The target was endolysin: MIIKPFSAWSPELAADFIEEFEGRKLEAYKCSAGVFTIGVGHTKDVKKGDVITNEEATRLFHLDLHSHARGLAPAIKVPVTKNQFIALLSLAFNIGVANARNSDTVAFLNKHEYQNSADAFMNWRKAGGKVSNGLIRRRSAERELFLKED

The starting binder was a nanobody, numbered here sequentially along its chain: QVQLVESGGGLAKPGGSLRLSCVATGTDISRNFVGWYRQAPGKDRELVAEITNTGKIDYADSVKGRFTISRDDAKNAVYLQMSDLKSEDTAVYYCNILKFARRYTPGGVKQYWGQGTRVTVSS

Modelled complex:
Amino acid sequence: MIIKPFSAWSPELAADFIEEFEGRKLEAYKCSAGVFTIGVGHTKDVKKGDVITNEEATRLFHLDLHSHARGLAPAIKVPVTKNQFIALLSLAFNIGVANARNSDTVAFLNKHEYQNSADAFMNWRKAGGKVSNGLIRRRSAERELFLKED
Amino acid sequence: QVQLVESGGGLAKPGGSLRLSCVATGTDISRNFVGWYRQAPGKDRELVAEITNTGKIDYADSVKGRFTISRDDAKNAVYLQMSDLKSEDTAVYYCNILKFARRYTPGGVKQYWGQGTRVTVSS
């Protein structure tokens, strides 16, 4: 079992896991929250009618992975496994860095309470104030990965 | 086999009170999320109240201050005390458990539902 500081893991390690849930779209669309989205979950400066290439979708995705990892890293006070890194980055990518930093998942992780940390992923199941089956499935997968030994 | 049995529904007048109960068999409710959902005719099922495995409680805005969720892990039971009932509270109420798989178990999280208990609020 290899553990490292959060900032020592490469954000690209999470790419396949996150893309499975975010998907990849080359034309702008509105997500369930009403936000224009393109590529792999990319929302910054996206307008109706935008079209990008696969290469640009990948470039934006990697920039977003690095941005979210940098934003989350200061809140993670303990070394993590690869699987924990991927699960935590996937959470932050979906709920935003600010929410992830203030989450019970991070609070319990920093106390080495790994089961409580894993279960707290399930606190984040709502979209638009309503429980979402899609979010239940994603949080469950993130929780399972977080508990999985390498 | 997991079974959730709701009781305590019925007819109430506006401003009245009811207490719903849910008893679980075939599983232990401790360390899981427990909650109440409701479904009014022609509407989607909505979360009314839940208690997390760490004791945090969340209420729908429409019932906050009027409903109280509680659990009794020794009796394997979940309760919903409903006060100041309104006509818009008319629905079938369902007990729900979000059960966490133990560490090292693939397949994560499972939901269990009761069959529901009807609450009707009318003048």

All structures and effects on binding described below came from computation, and none was measured experimentally.

The first candidate, F33L in CDR1, was predicted to bind more weakly than the starting design. The binder's Phe33 had rested against Met122 and Arg125 of the target, whereas leucine reached only Arg125. New contacts elsewhere, including a salt bridge from the binder's Glu50 to the target's Lys126, did not compensate. The broad aromatic ring probably covered the methionine better than a shorter, branched side chain could, and the starting design remained the parent.

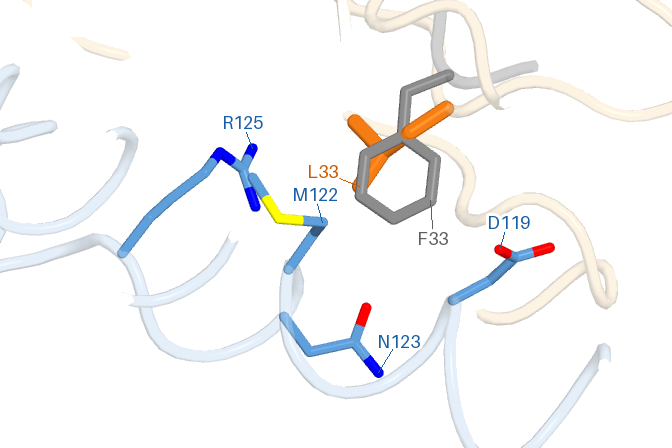
F33L beside target residues Asp119, Met122, Asn123 and Arg125, with the old side chain in gray, the new one in orange and the target in blue. Only one of the repeated predictions is pictured each time, with dashes for its possible hydrogen bonds; a bond that most other predictions lack is treated as absent in the text.

The replacement N53F, in CDR2, was predicted to strengthen binding. Asn53 had formed a hydrogen bond to the target's Asp119. Phenylalanine gave up that bond but lay across a helical patch of the target made of Phe108, Asn116, Asp119 and Ala120, and the binder's Glu50 also paired with Lys126. Burying this wider surface was probably worth more than an exposed hydrogen bond, for which water competes. This candidate became the parent.

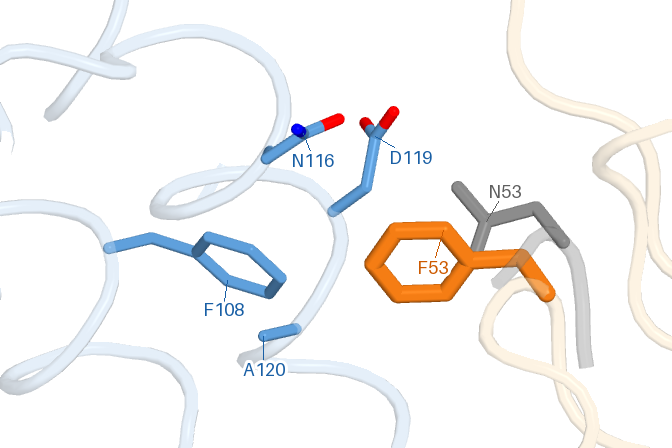
N53F with the target's Phe108, Asn116, Asp119 and Ala120.

Adding R103G in CDR3 gave a candidate predicted to bind more tightly still. Arg103 had only grazed the target's Gln115, Arg143, Leu147 and Glu149. With glycine in its place, the binder's backbone formed hydrogen bonds to Gln115 at both Gly103 and Ala101. Removing a long side chain that did little, and giving the backbone more freedom, may have let the loop settle closer to the helix. The replacement was carried forward.

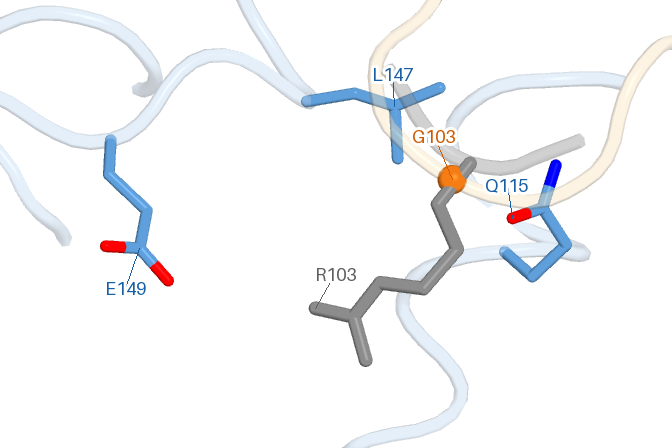
R103G with the target's Gln115, Leu147 and Glu149.

F100Y, also in CDR3, was predicted to weaken binding greatly and was discarded. Tyrosine met the same target residues as phenylalanine, namely Asp119, Met122 and Arg143, but the binder lost the contact of Phe53 with Phe108 and the hydrogen bond from Ala101 to Gln115. These changes alone did not explain so large an effect. The added hydroxyl gained no hydrogen bond to the target and may have crowded a confined site.

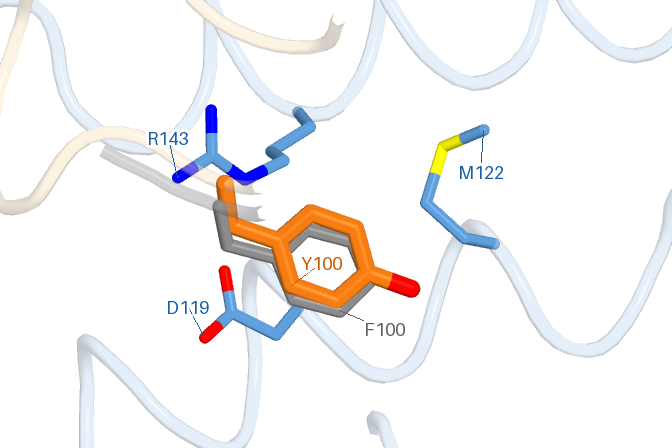
F100Y with the target's Asp119, Met122 and Arg143.

The candidate carrying L98R in CDR3 was predicted to bind far more weakly than the parent. Leu98 had nestled against the target's Met122 and Arg125. With arginine there, the complex could not be modelled reliably, so its contacts were unknown. A plausible cause was the placement of a long, positively charged side chain on a nonpolar contact and next to another positive charge. Leucine was retained.

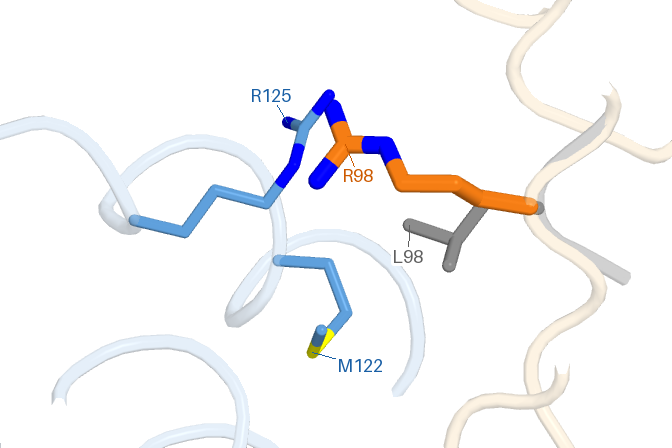
L98R laid onto the parent's pose, with the target's Met122 and Arg125.

Predicted binding was essentially unchanged by D58S in CDR2. Asp58 had formed a salt bridge with Lys126, in a loop of the target, and serine merely brushed that lysine. The ion pair therefore seemed to contribute little, as is common when charges remain well solvated. With no gain, the parent was kept.

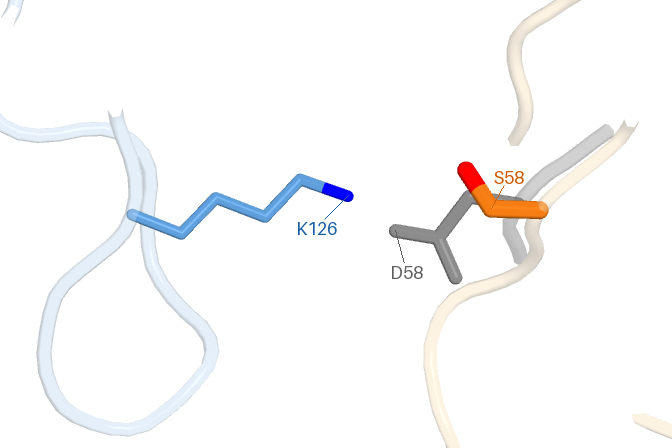
D58S with the target's Lys126.

V109P, in CDR3, likewise made little difference to predicted binding. Val109 had touched the target's Met122, Ser140 and Arg143, and proline kept the methionine and arginine contacts while losing the serine. Meanwhile, the binder's Tyr104 and the backbone of Gly107 gained hydrogen bonds to the target's Glu144. The gains and the loss may have balanced, and either compact nonpolar residue appeared to fit. Valine stayed.

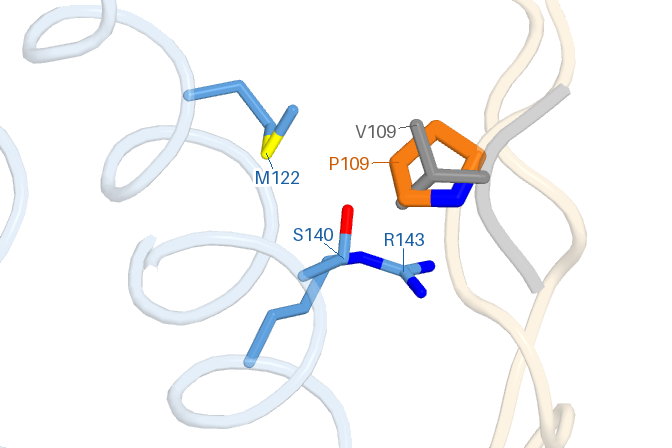
V109P with the target's Met122, Ser140 and Arg143.

The CDR3 replacement Y104L was predicted to weaken binding and was not adopted. The tyrosine had spanned the target's Glu144, Leu147 and Lys148, but leucine touched only Leu147. Distant contacts shifted too: the binder's Asp44 gained a salt bridge to Lys130, while Asp58 lost its own to Lys126 and Leu47 moved from Val131 to Lys126. A flat ring was probably needed to cover the nonpolar stems of the target's glutamate and lysine as well as the leucine.

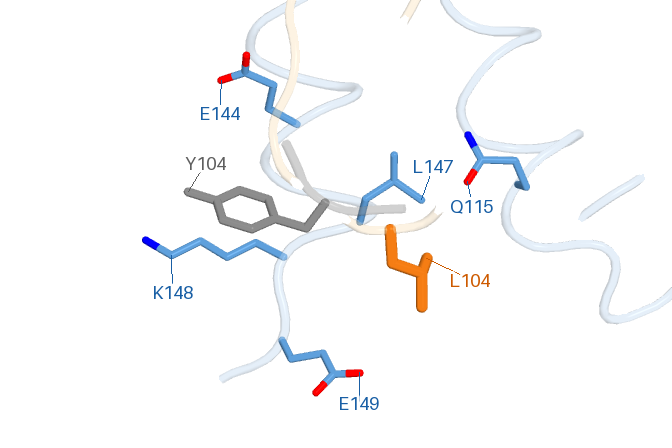
Y104L with the target's Gln115, Glu144, Leu147, Lys148 and Glu149.

With F53P, the binder was predicted to bind much more weakly. Where Phe53 had covered the target's Phe108, Asn116, Asp119 and Ala120, proline made no lasting contact. The binder also lost the hydrogen bond from Ala101 to Gln115 and the salt bridge from Asp58 to Lys126. Proline presumably lacked the reach to cover the patch, and its constrained backbone may have distorted CDR2. The parent kept Phe53.

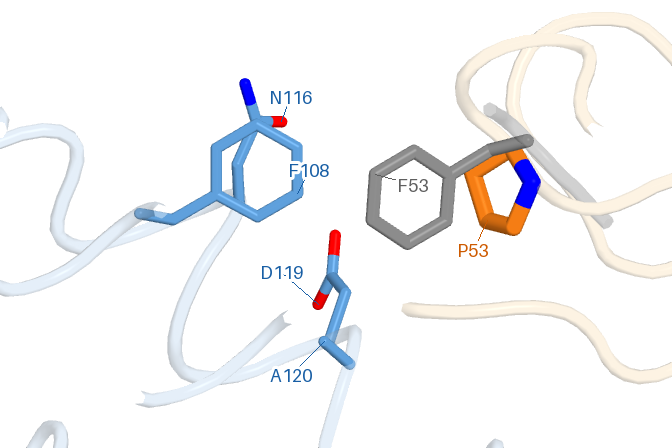
F53P with the target's Phe108, Asn116, Asp119 and Ala120.

Weaker binding was also predicted for P106Y in CDR3. Both proline and tyrosine made only glancing contact with the target's Glu144, so the local contacts did not account for the result. Elsewhere, the binder's Phe53 left Phe108, Ala101 lost its bond to Gln115, and the framework contacts rearranged. Proline may have helped by holding the loop in shape, and it was retained.

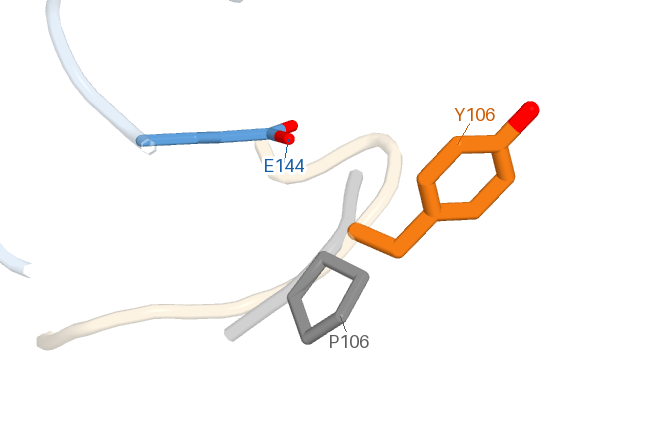
P106Y with the target's Glu144.

The F53H candidate was predicted to bind about as tightly as the parent. Histidine still lay against the target's Asn116, Asp119 and Ala120, and it added a hydrogen bond to the backbone of Asn116. The contact with Phe108 disappeared, as did the salt bridge between the binder's Glu50 and Lys126. Taken with the asparagine and proline results, this suggested that the site favored a flat aromatic ring, which could be partly polar. The parent was unchanged.

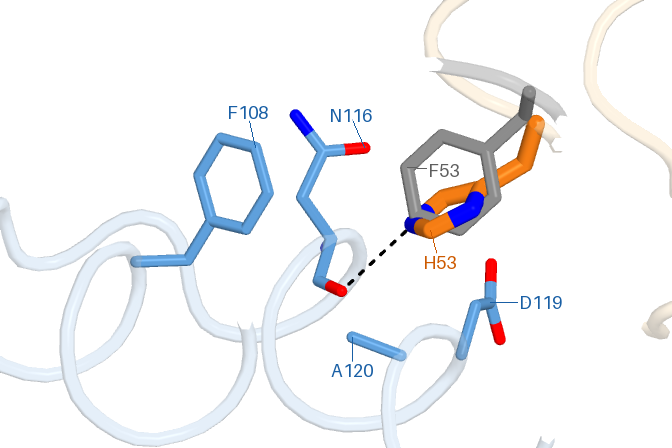
F53H with the target's Phe108, Asn116, Asp119 and Ala120.

F100L was predicted to strengthen binding, and this candidate became the parent. Leucine kept the contact with the target's Asp119 but gave up those that phenylalanine had made with Met122 and Arg143. The binder's Gly107 gained a backbone hydrogen bond to Glu144, while the Glu50–Lys126, Phe53–Phe108 and Ala101–Gln115 contacts between binder and target were lost. Contacts alone thus did not explain the improvement. Since the larger tyrosine had fared badly and the smaller leucine well, relief of crowding was a reasonable inference.

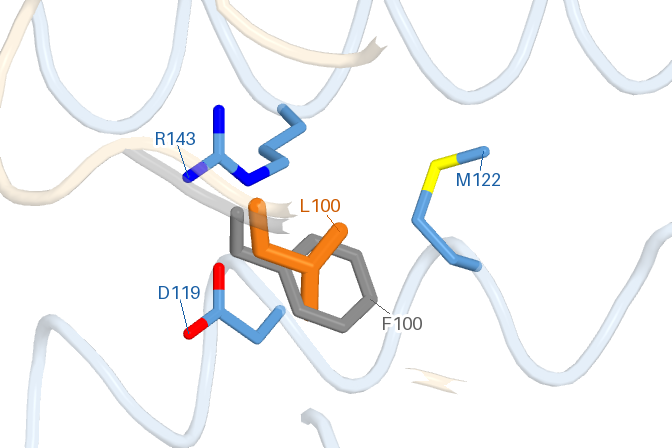
F100L with the target's Asp119, Met122 and Arg143.

On this parent, Y104F left predicted binding about the same and was not carried forward. Phenylalanine covered the target's Glu144, Leu147 and Lys148 just as tyrosine had. Together with the earlier leucine result, this indicated that the ring was the useful part of the side chain and that the hydroxyl was dispensable.

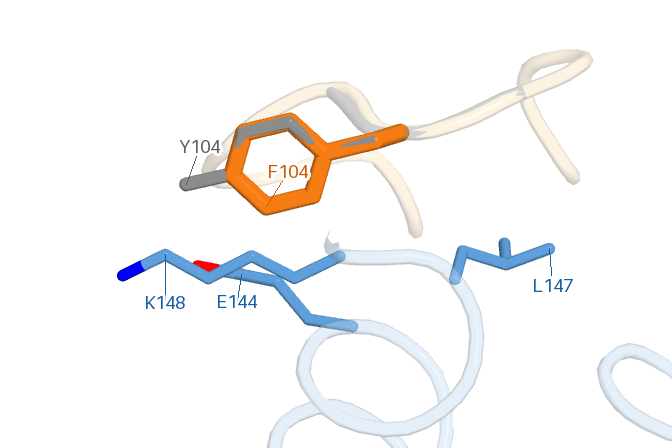
Y104F with the target's Glu144, Leu147 and Lys148.

A101D, in CDR3, had no appreciable effect on predicted binding. Both alanine and aspartate formed a hydrogen bond to the target's Arg143 through their backbone, and the new carboxylate made no salt bridge with it. An interaction made by the main chain could evidently survive a considerable change of side chain. Alanine was kept.

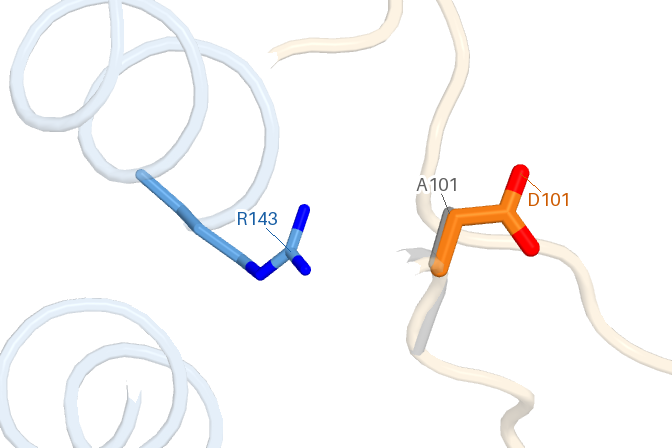
A101D with the target's Arg143.

The T105V candidate was predicted to match the parent and did not displace it. Threonine and valine, which are similar in shape, each only skimmed the target's Glu144. Exchanging a hydroxyl for a methyl group probably mattered little because this CDR3 position lay at the margin of the interface.

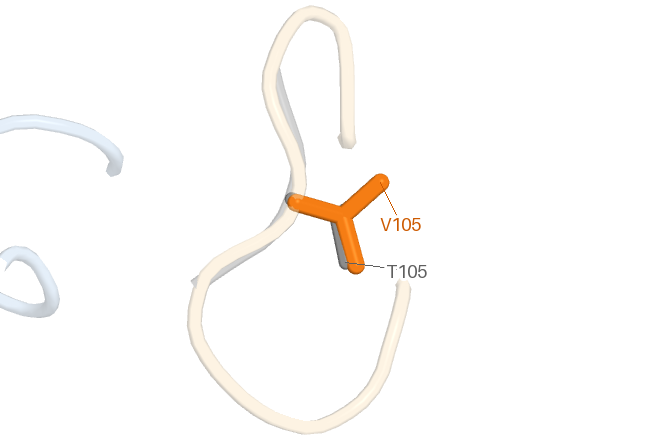
T105V, with no target residue close enough to be drawn.

R102S in CDR3 was also neutral for predicted binding, and the parent was retained. Arginine and serine each made only slight contact with the target's Gln115. Unlike the replacement at neighboring position 103, this one brought no new backbone hydrogen bond, suggesting that removing an arginine was not useful in itself.

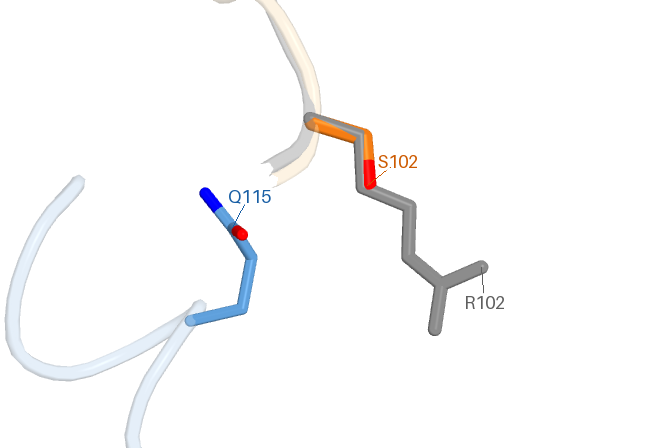
R102S with the target's Gln115.

The best design was therefore N53F/F100L/R103G, which was predicted to bind far more tightly than the starting nanobody and had a confidently modelled interface.

Its sequence was: QVQLVESGGGLAKPGGSLRLSCVATGTDISRNFVGWYRQAPGKDRELVAEITFTGKIDYADSVKGRFTISRDDAKNAVYLQMSDLKSEDTAVYYCNILKLARGYTPGGVKQYWGQGTRVTVSS

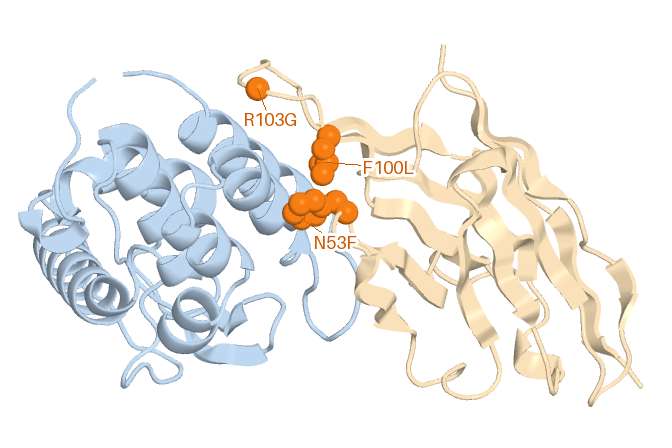
The final complex, with the target in pale blue, the binder in pale orange and the side chains that differ from the start as orange spheres.

Overall, the predictions favored a binder that covered the target's helical surface with well-fitted side chains. Around the target's Met122 and Arg125, they favored an aromatic ring at binder position 33, leucine at 98 and a compact nonpolar residue, valine or proline, at 109. Flat rings suited position 53, over the target's Asn116, Asp119 and Ala120, and position 104, over Glu144, Leu147 and Lys148. Position 100, beside the target's Asp119, did best with leucine.

The preferred CDR3 had glycine at 103 and proline at 106, and it offered backbone hydrogen bonds to the target's Gln115, Arg143 and Glu144. The side chains at 101, 102 and 105 tolerated the replacements tried. In the final model, the binder's Arg31, Glu50, Lys56 and Asp58 formed salt bridges with the target's Asp119, Arg125, Asp104 and Lys126, respectively, although only Asp58 was replaced and it appeared dispensable. The predictions argued against trading the ring at 33 or 104 for leucine and against tyrosine at 106, and most strongly against arginine at 98, tyrosine at 100 and proline at 53.